Q: Which surface does the binder cover? The target is a response regulatory domain-containing protein from Intrasporangiaceae, and the binder is an 83-residue miniprotein.

Target: MVRILIVDDVQIMRIGLASLLSLEPDLHVCGAAASGEQGLTVARQTRPDVVLMDIRMPGLDGVEATRRIVRELPRTRVVVLTGEPSQESRLAALEAGAADYVVKDAVPATVLEAVRRAWDGRATDGPD

Starting binder: DEFVNEDEIDEDVALFVRAVKAAGGNPEDAVEAVVRAFDDHDDKNGKNPSGSMERQLDKIESPGELRFFLQIIEIVREKLARQ

A model of the two together, with the target as the first chain:
């Protein structure tokens, strides 16, 4: 059971993503947050396997939240999910340590695949 | 709030799924059903903001992001139809 934290400032999107993930028998949404700052707080408390991180949020941006989560929670993988992709944001996300970068223009099944790949890579990398 | 625990997520998912199932028709009708269901639920539970879910839709600023959300609704609907 892959434990997932959703971080997205748009409530209806968080609910939609949670519903998509909850229909999968191997996936479980263990928390949701509306900002990078709250996402980091919840990640520390819940220690998810995967974080779905929107990088376009007010306050602490998703790239910086990603960097802090990756540094502080080495067993947690971050999949960045964005509606406004750019080469700049992709490179920033990967430099921050994101396991994957997914565009909200893609088929939603791509999100499921990215989550499963991020978890699968964690299992084969061994303990940190 | 900005922080949602597992019980609240489960309740939100159940309400979303129920609204999507009840709507039928095209995905745009399902979006309206979801908005009404969540606004009605907030009213009944004393949660404030009237129309807040409709304002959340306005925050989906890109056409690609909106298509992504509508496709989530279609996947949920298709999965329910197979049950």
């Amino acid at each position: 059971m892959v434990r997932i934290l959703i971080v997205d400032d748009v409530q209806i999107m968080r609910i939609g993503l949670a519903s998509l993930l909850s229909l999968e028998p191997d996936l479980h949404v263990c928390g949701a947050a509306a900002s990078g700052e709250q996402g980091l707080t919840v990640a520390r408390q819940t220690r998810p396997d995967v974080v779905l991180m929107d990088i376009r949020m007010p306050g602490l941006d998703g790239v910086e939240a990603t960097r802090r989560i990756v540094r502080e929670l080495p067993r947690t993988r971050v999949v960045v999910l964005t509606g406004e992709p750019s080469q700049e944001s992709r490179l920033a996300a990967l430099e921050a340590g994101a396991a994957d970068y997914v565009v909200k223009d893609a088929v939603p099944a791509t999100v499921l695949e990215a989550v499963r790949r991020a978890w699968d890579g964690r299992a084969t990398d061994g303990p940190d | 709030d900005e922080f949602v625990n597992e019980d609240e997520i489960d309740e939100d998912v159940a309400l979303f799924v129920r609204a999507v199932k009840a709507a039928g028709g095209n995905p745009e009708d399902a979006v309206e059903a979801v908005v009404r269901a969540f606004d009605d639920h907030d009213d009944k539970n004393g949660k404030n903001p009237s129309g807040s879910m409709e304002r959340q839709l306005d925050k989906i600023e890109s056409p690609g992001e909106l298509r992504f959300f509508l496709q989530i609704i279609e996947i949920v609907r298709e999965k329910l139809a197979r049950q």

A: Mainly the target's helix from Q11 to L23, flanked by its H28–A32 stretch and its K104–V111 region. All structures and binding outcomes here are computed, not measured.

Q: Taking that binder as the parent, is binding increased, decreased or unchanged by F16→Y/F68→I?

A: Greatly decreased, by prediction. Y16 keeps the same neighbours. In binder helix 4, F68 reaches target M13, L17 and V111, whereas I68 retains only K104 and P108, probably leaving a hydrophobic pocket underfilled.

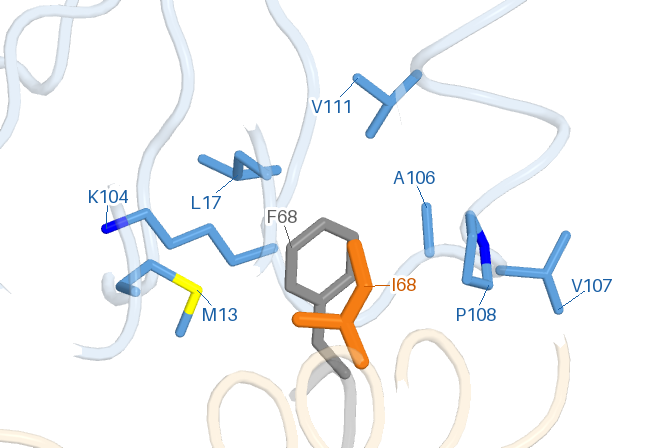
F68→I, with the old side chain gray, the new one orange, and target residues including M13, L17 and P108 blue. Each close-up shows one of several predicted models, with close polar atoms joined by dashes; the text goes by what most predictions agree on, which may be fewer bonds.

Q: Does F3→I/F16→Y bind more tightly than the parent?

A: No, predicted binding is essentially unchanged. I3, in the binder's opening loop, still meets target Q38 and V42, and Y16 still covers I15, G16 and S19. Tyrosine seems tolerated, which points to F68→I as the previous round's problem.

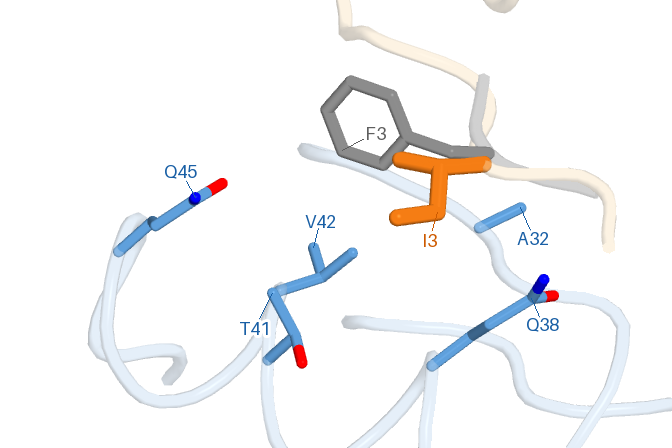
F3→I beside target Q38 and V42.

Q: Is E61→F/F68→I/Q71→K an upgrade or a downgrade?

A: A predicted downgrade. Binder position 61 trades a salt bridge with target R56 for contact with I12 and M13, while K71 stays against P108. I68 again withdraws from the pocket, the likeliest cost.

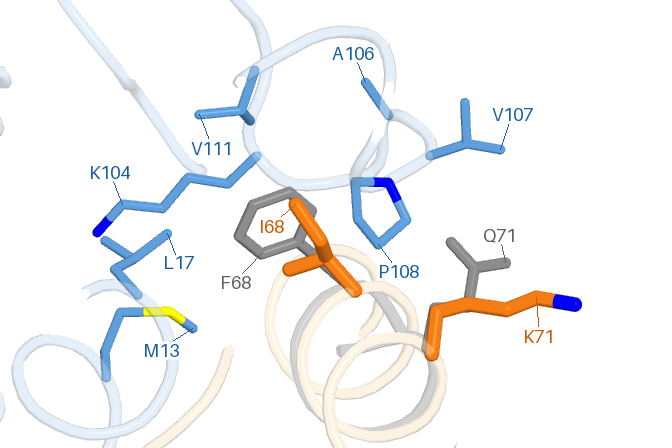
F68→I/Q71→K near target M13, L17 and P108.

Q: Is D1→S/V31→A worth making?

A: Probably, yes. A gain is predicted, and this becomes the parent. S1, at the binder's tip, only grazes target Q38, and position 31 in helix 2 has no stable target contact either way. The contacts don't explain the gain.

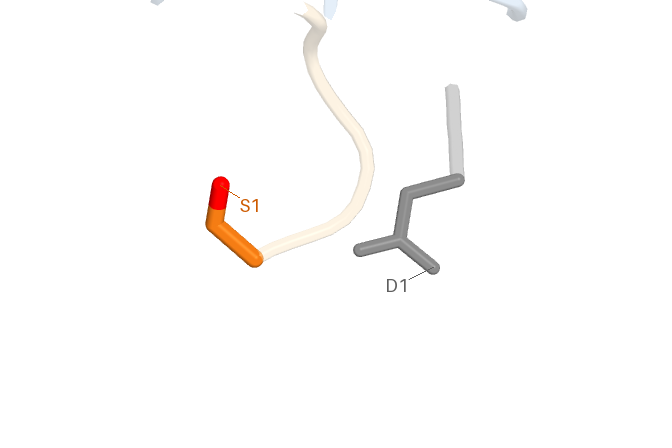
D1→S, with the old binder laid onto the new pose and no target residue close enough to draw.

Q: Does F38→A/N48→S raise, lower or preserve binding?

A: Lowers it, in the prediction. F38 in binder helix 2 rests on target I15, while alanine merely brushes that area, and binder M53 loses target Q11 and I12. Loop position 48 lies outside the interface, so the missing ring is the likelier cause.

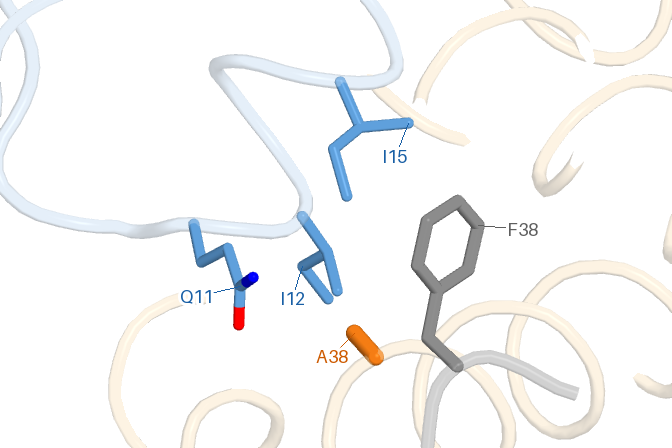
F38→A beside target Q11, I12 and I15.

Q: I'm curious whether F68→A/I72→V holds the target more firmly.

A: No, less firmly, as modelled. A68 gives up target M13, L17, P108 and V111, and V72 also lets go of L17 and P108. Shrinking both side chains presumably leaves helix 4 burying less hydrophobic surface.

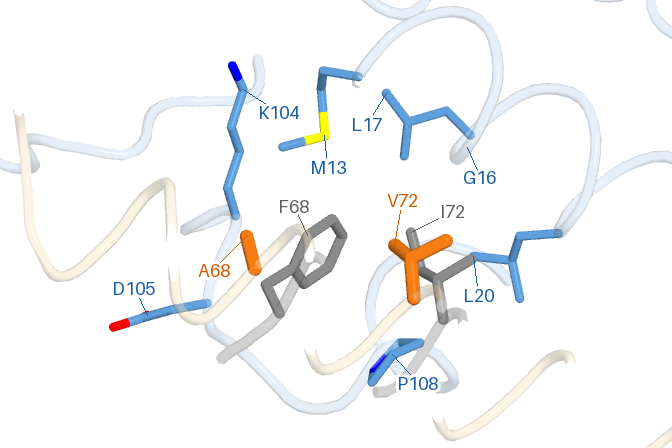
F68→A/I72→V facing target M13, L17, L20 and P108.

Q: How would you classify the effect of F3→Y/N48→D?

A: Predicted binding is about unchanged. Y3 keeps target V42 and adds Q38, while D48 stays out of contact. The binder's position 3 appears permissive.

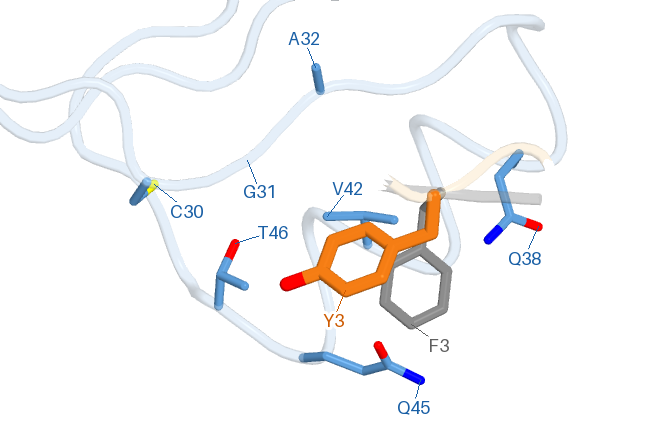
F3→Y near target Q38, V42 and Q45.

Q: Does V17→F/Q71→R bind more tightly than the parent?

A: Yes, tighter binding is predicted, and both substitutions carry forward. V17 in binder helix 1 has no lasting target contact, but phenylalanine reaches S19 and L23, plausibly extending the buried surface. R71 lies against target P108, as glutamine does. Neither substitution is tested alone.

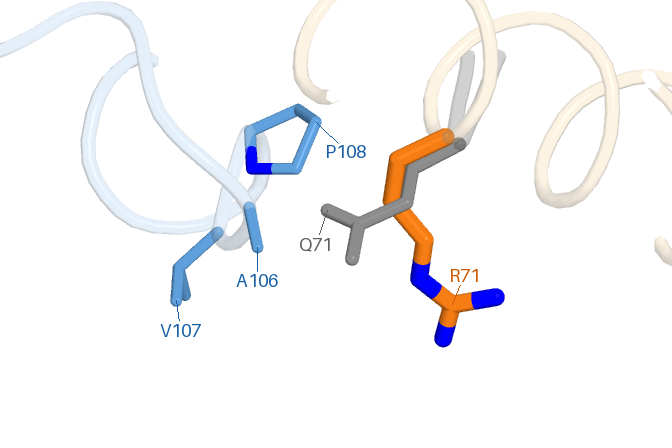
Q71→R beside target A106, V107 and P108.

Q: Upgrade or downgrade for F16→V/F68→D/F69→I?

A: A large predicted downgrade. V16 loses target I15 and G16, while I69 keeps I12 and M13. D68 hydrogen-bonds to the backbone of target D105 but abandons the hydrophobic pocket. That bond probably cannot repay the lost aromatic packing.

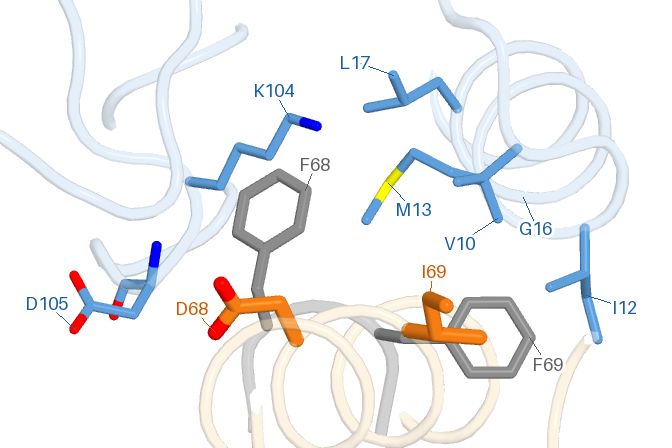
F68→D/F69→I near target I12, M13, K104 and D105.

Q: What about F17→W/E65→L/R71→H? Worth it?

A: Probably not; binding is predicted to fall. L65 still touches target K104 but cannot form glutamate's salt bridge, one plausible cost. W17 keeps target L23, adds S22 and hydrogen-bonds to the S19 backbone, and H71 remains on P108. Their separate effects are unresolved.

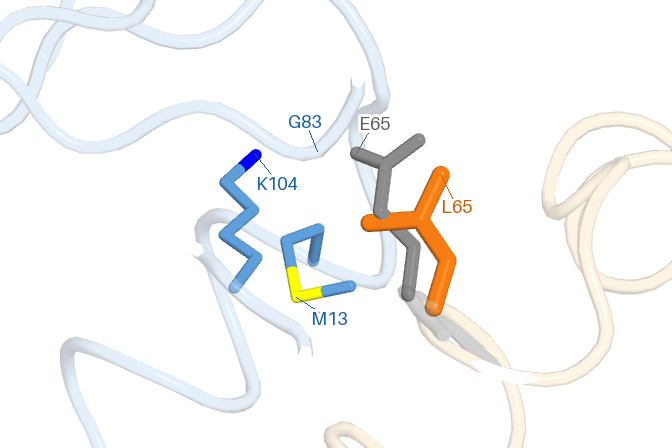
E65→L beside target M13, G83 and K104.

Q: Is binding raised, lowered or preserved by V4→S/S50→G?

A: Preserved, by prediction. V4 leans on target A32, whereas S4 pairs with it backbone to backbone, which needs no particular side chain. Binder loop position 50 stays off the interface.

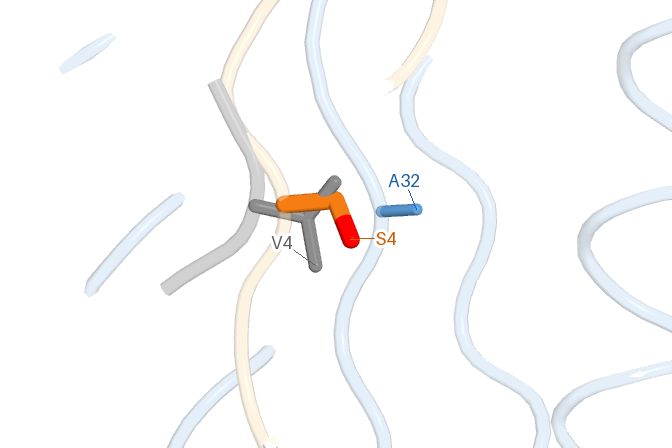
V4→S next to target A32.

Q: Does N48→P/P49→S leave the target bound more firmly?

A: No, about as firmly, as modelled. Neither of these binder loop positions engages the target before or after, so moving the proline seems to matter little.

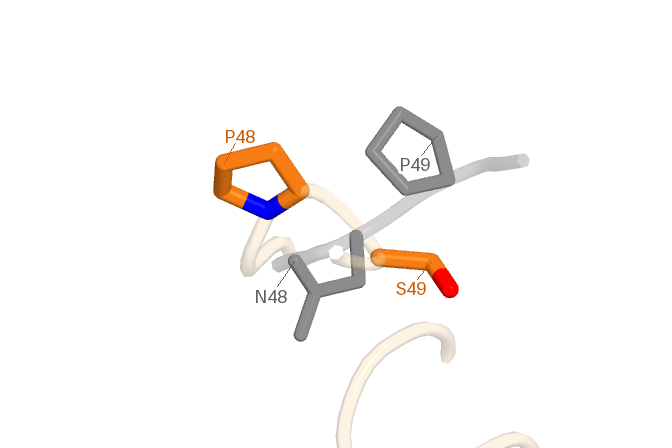
N48→P/P49→S, with the old binder laid onto the new pose and no target residue near enough to draw.

Q: Is binding increased, decreased or unchanged with V13→K/I72→N?

A: Sharply decreased, in the prediction. K13 keeps target A18 and S19 and adds a hydrogen bond to S22. N72 bonds to the backbone of target G16 but loses P108. Burying polar groups where hydrophobic ones sat probably costs more in lost hydration than the new bonds return.

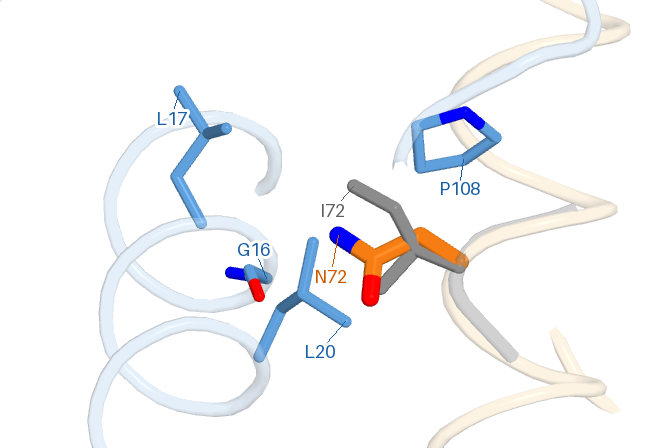
I72→N among target G16, L17, L20 and P108.

Q: Is E6→L/Q56→L/R71→M a tighter binder than the parent?

A: No, weaker binding is expected. Binder E6 hydrogen-bonds to target H28, and binder Q56 to the backbone of target Q11. Leucine side chains can do neither, which may explain the loss. M71 still contacts target P108.

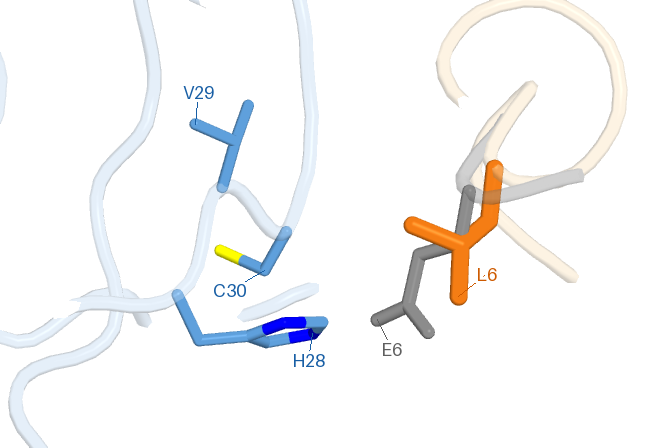
E6→L beside target H28, V29 and C30.

Q: Is D42→Y/I60→L/P63→L an upgrade or a downgrade?

A: A predicted upgrade, and the new parent. Y42 in binder helix 2 hydrogen-bonds to target Q11, where aspartate has no stable contact. In helix 3, L60 settles against target V10, I12 and M13, which isoleucine only skims, and L63 comes lightly against nearby target loops. Better reach and fit may both contribute, but no substitution is isolated.

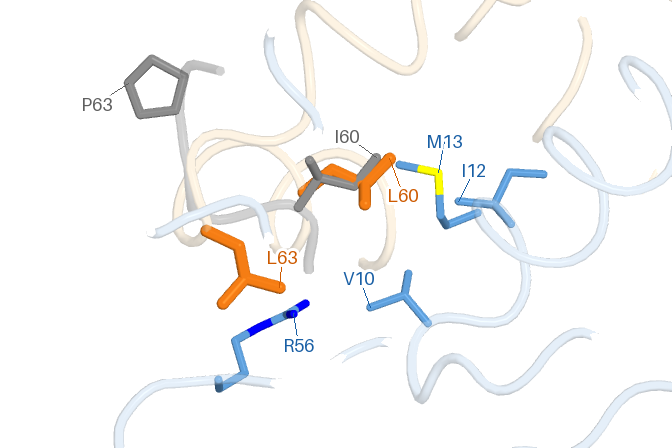
I60→L/P63→L near target V10, I12, M13 and R56.

Q: Would F3→P/L15→V be worthwhile?

A: Not for binding; little change is expected. P3 still meets target V42 and adds Q38, while position 15 in binder helix 1 has no persistent target contact with either side chain.

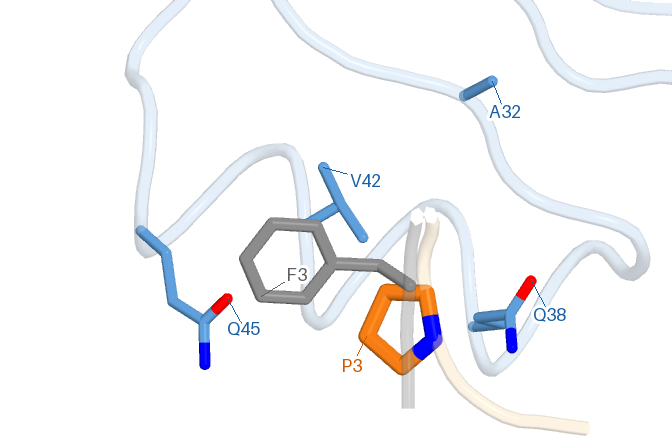
F3→P beside target A32, Q38 and V42.

Q: Does I9→T/I72→F raise, lower or preserve binding?

A: Lowers it, by prediction. T9 in binder helix 1 keeps target V29 but loses G31. F72 adds target M13 and L17, yet binder Q56 and L60 both lose target V10. The larger ring may disturb the fit, or the polar threonine may be responsible.

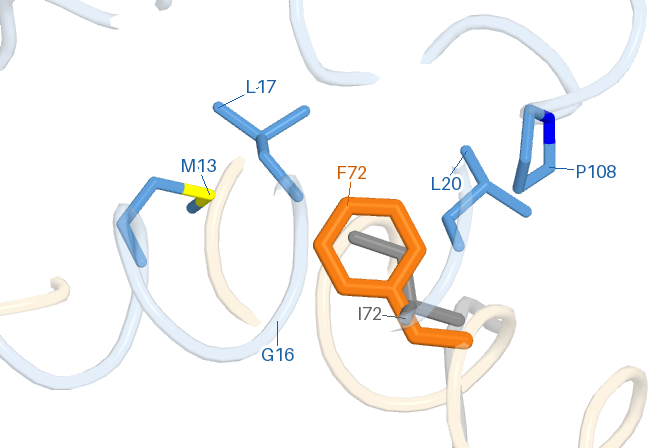
I72→F facing target M13, G16, L17 and L20.

Q: I wonder whether F3→P/V4→S/F38→L grips more firmly than the parent.

A: No, less firmly, as modelled. P3 and S4 come away from target V42 and A32. L38 keeps target I15, but binder M53 loses target I12. The loop substitutions appear tolerated in separate rounds, so their combination or the loss of the F38 ring may be to blame.

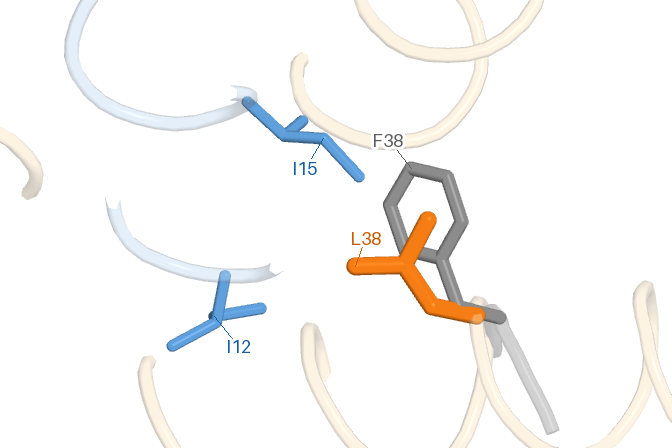
F38→L beside target I12 and I15.

Q: How would you classify E6→Q/F68→Y?

A: Predicted binding is greatly decreased. The variant cannot be placed reliably on the target, so its contacts are unknown. In the parent, E6 bonds to target H28 and F68 fills the hydrophobic pocket. Tyrosine's hydroxyl may suit that pocket poorly, but this is conjecture.

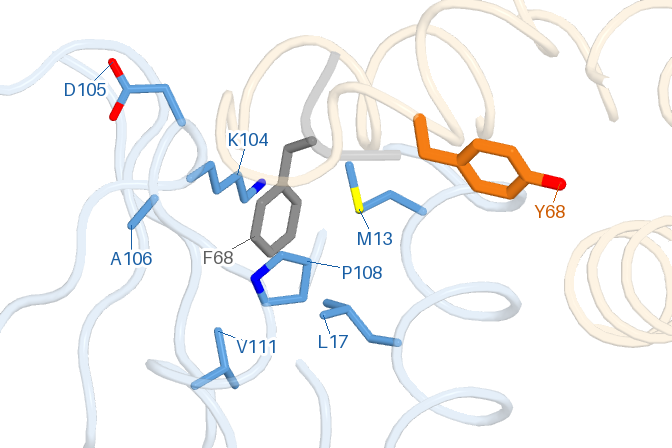
F68→Y, with the variant laid onto the earlier design's pose, near target M13, L17, P108 and V111.

Q: Which design comes out best overall?

A: The one carrying D1→S/V17→F/V31→A/D42→Y/I60→L/P63→L/Q71→R. It is predicted to bind far better than the starting design, and its interface is modelled with confidence.

Final binder: SEFVNEDEIDEDVALFFRAVKAAGGNPEDAAEAVVRAFDDHYDKNGKNPSGSMERQLDKLESLGELRFFLRIIEIVREKLARQ

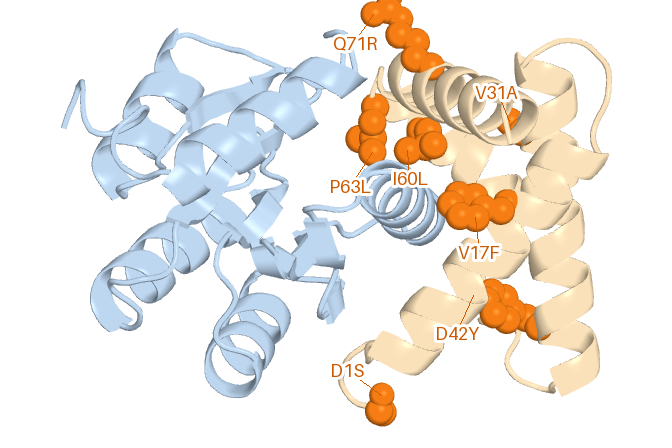
The whole final complex, with the target pale blue, the binder pale orange and side chains that differ from the start as orange spheres.

Q: What does this target want from a binder?

A: The predictions favor close-fitting hydrophobic cover along the target's Q11–L23 helix. Binder F68 fills the pocket formed by target M13, L17, P108 and V111, with binder I72 alongside. Every variant replacing either fares worse, though always with other substitutions present. Binder I9, V13, F16 and F38 extend the cover, and tyrosine also seems acceptable at 16. F17 and L60, each part of an improving round, reach toward opposite ends of that helix.

Around this core, the predictions favor polar partners: binder E6 for target H28, binder Y42 and Q56 for target Q11, binder E65 for target K104, and binder R71 for the backbone of target D105. Binder position 3 and loop positions 48 to 50 look comparatively forgiving.

They argue against shrinking the core aromatics, putting polar groups in hydrophobic sites, and replacing hydrogen-bonding or salt-bridging residues with leucine. Extra bulk or a new hydrogen bond seems useful only when the existing fit survives.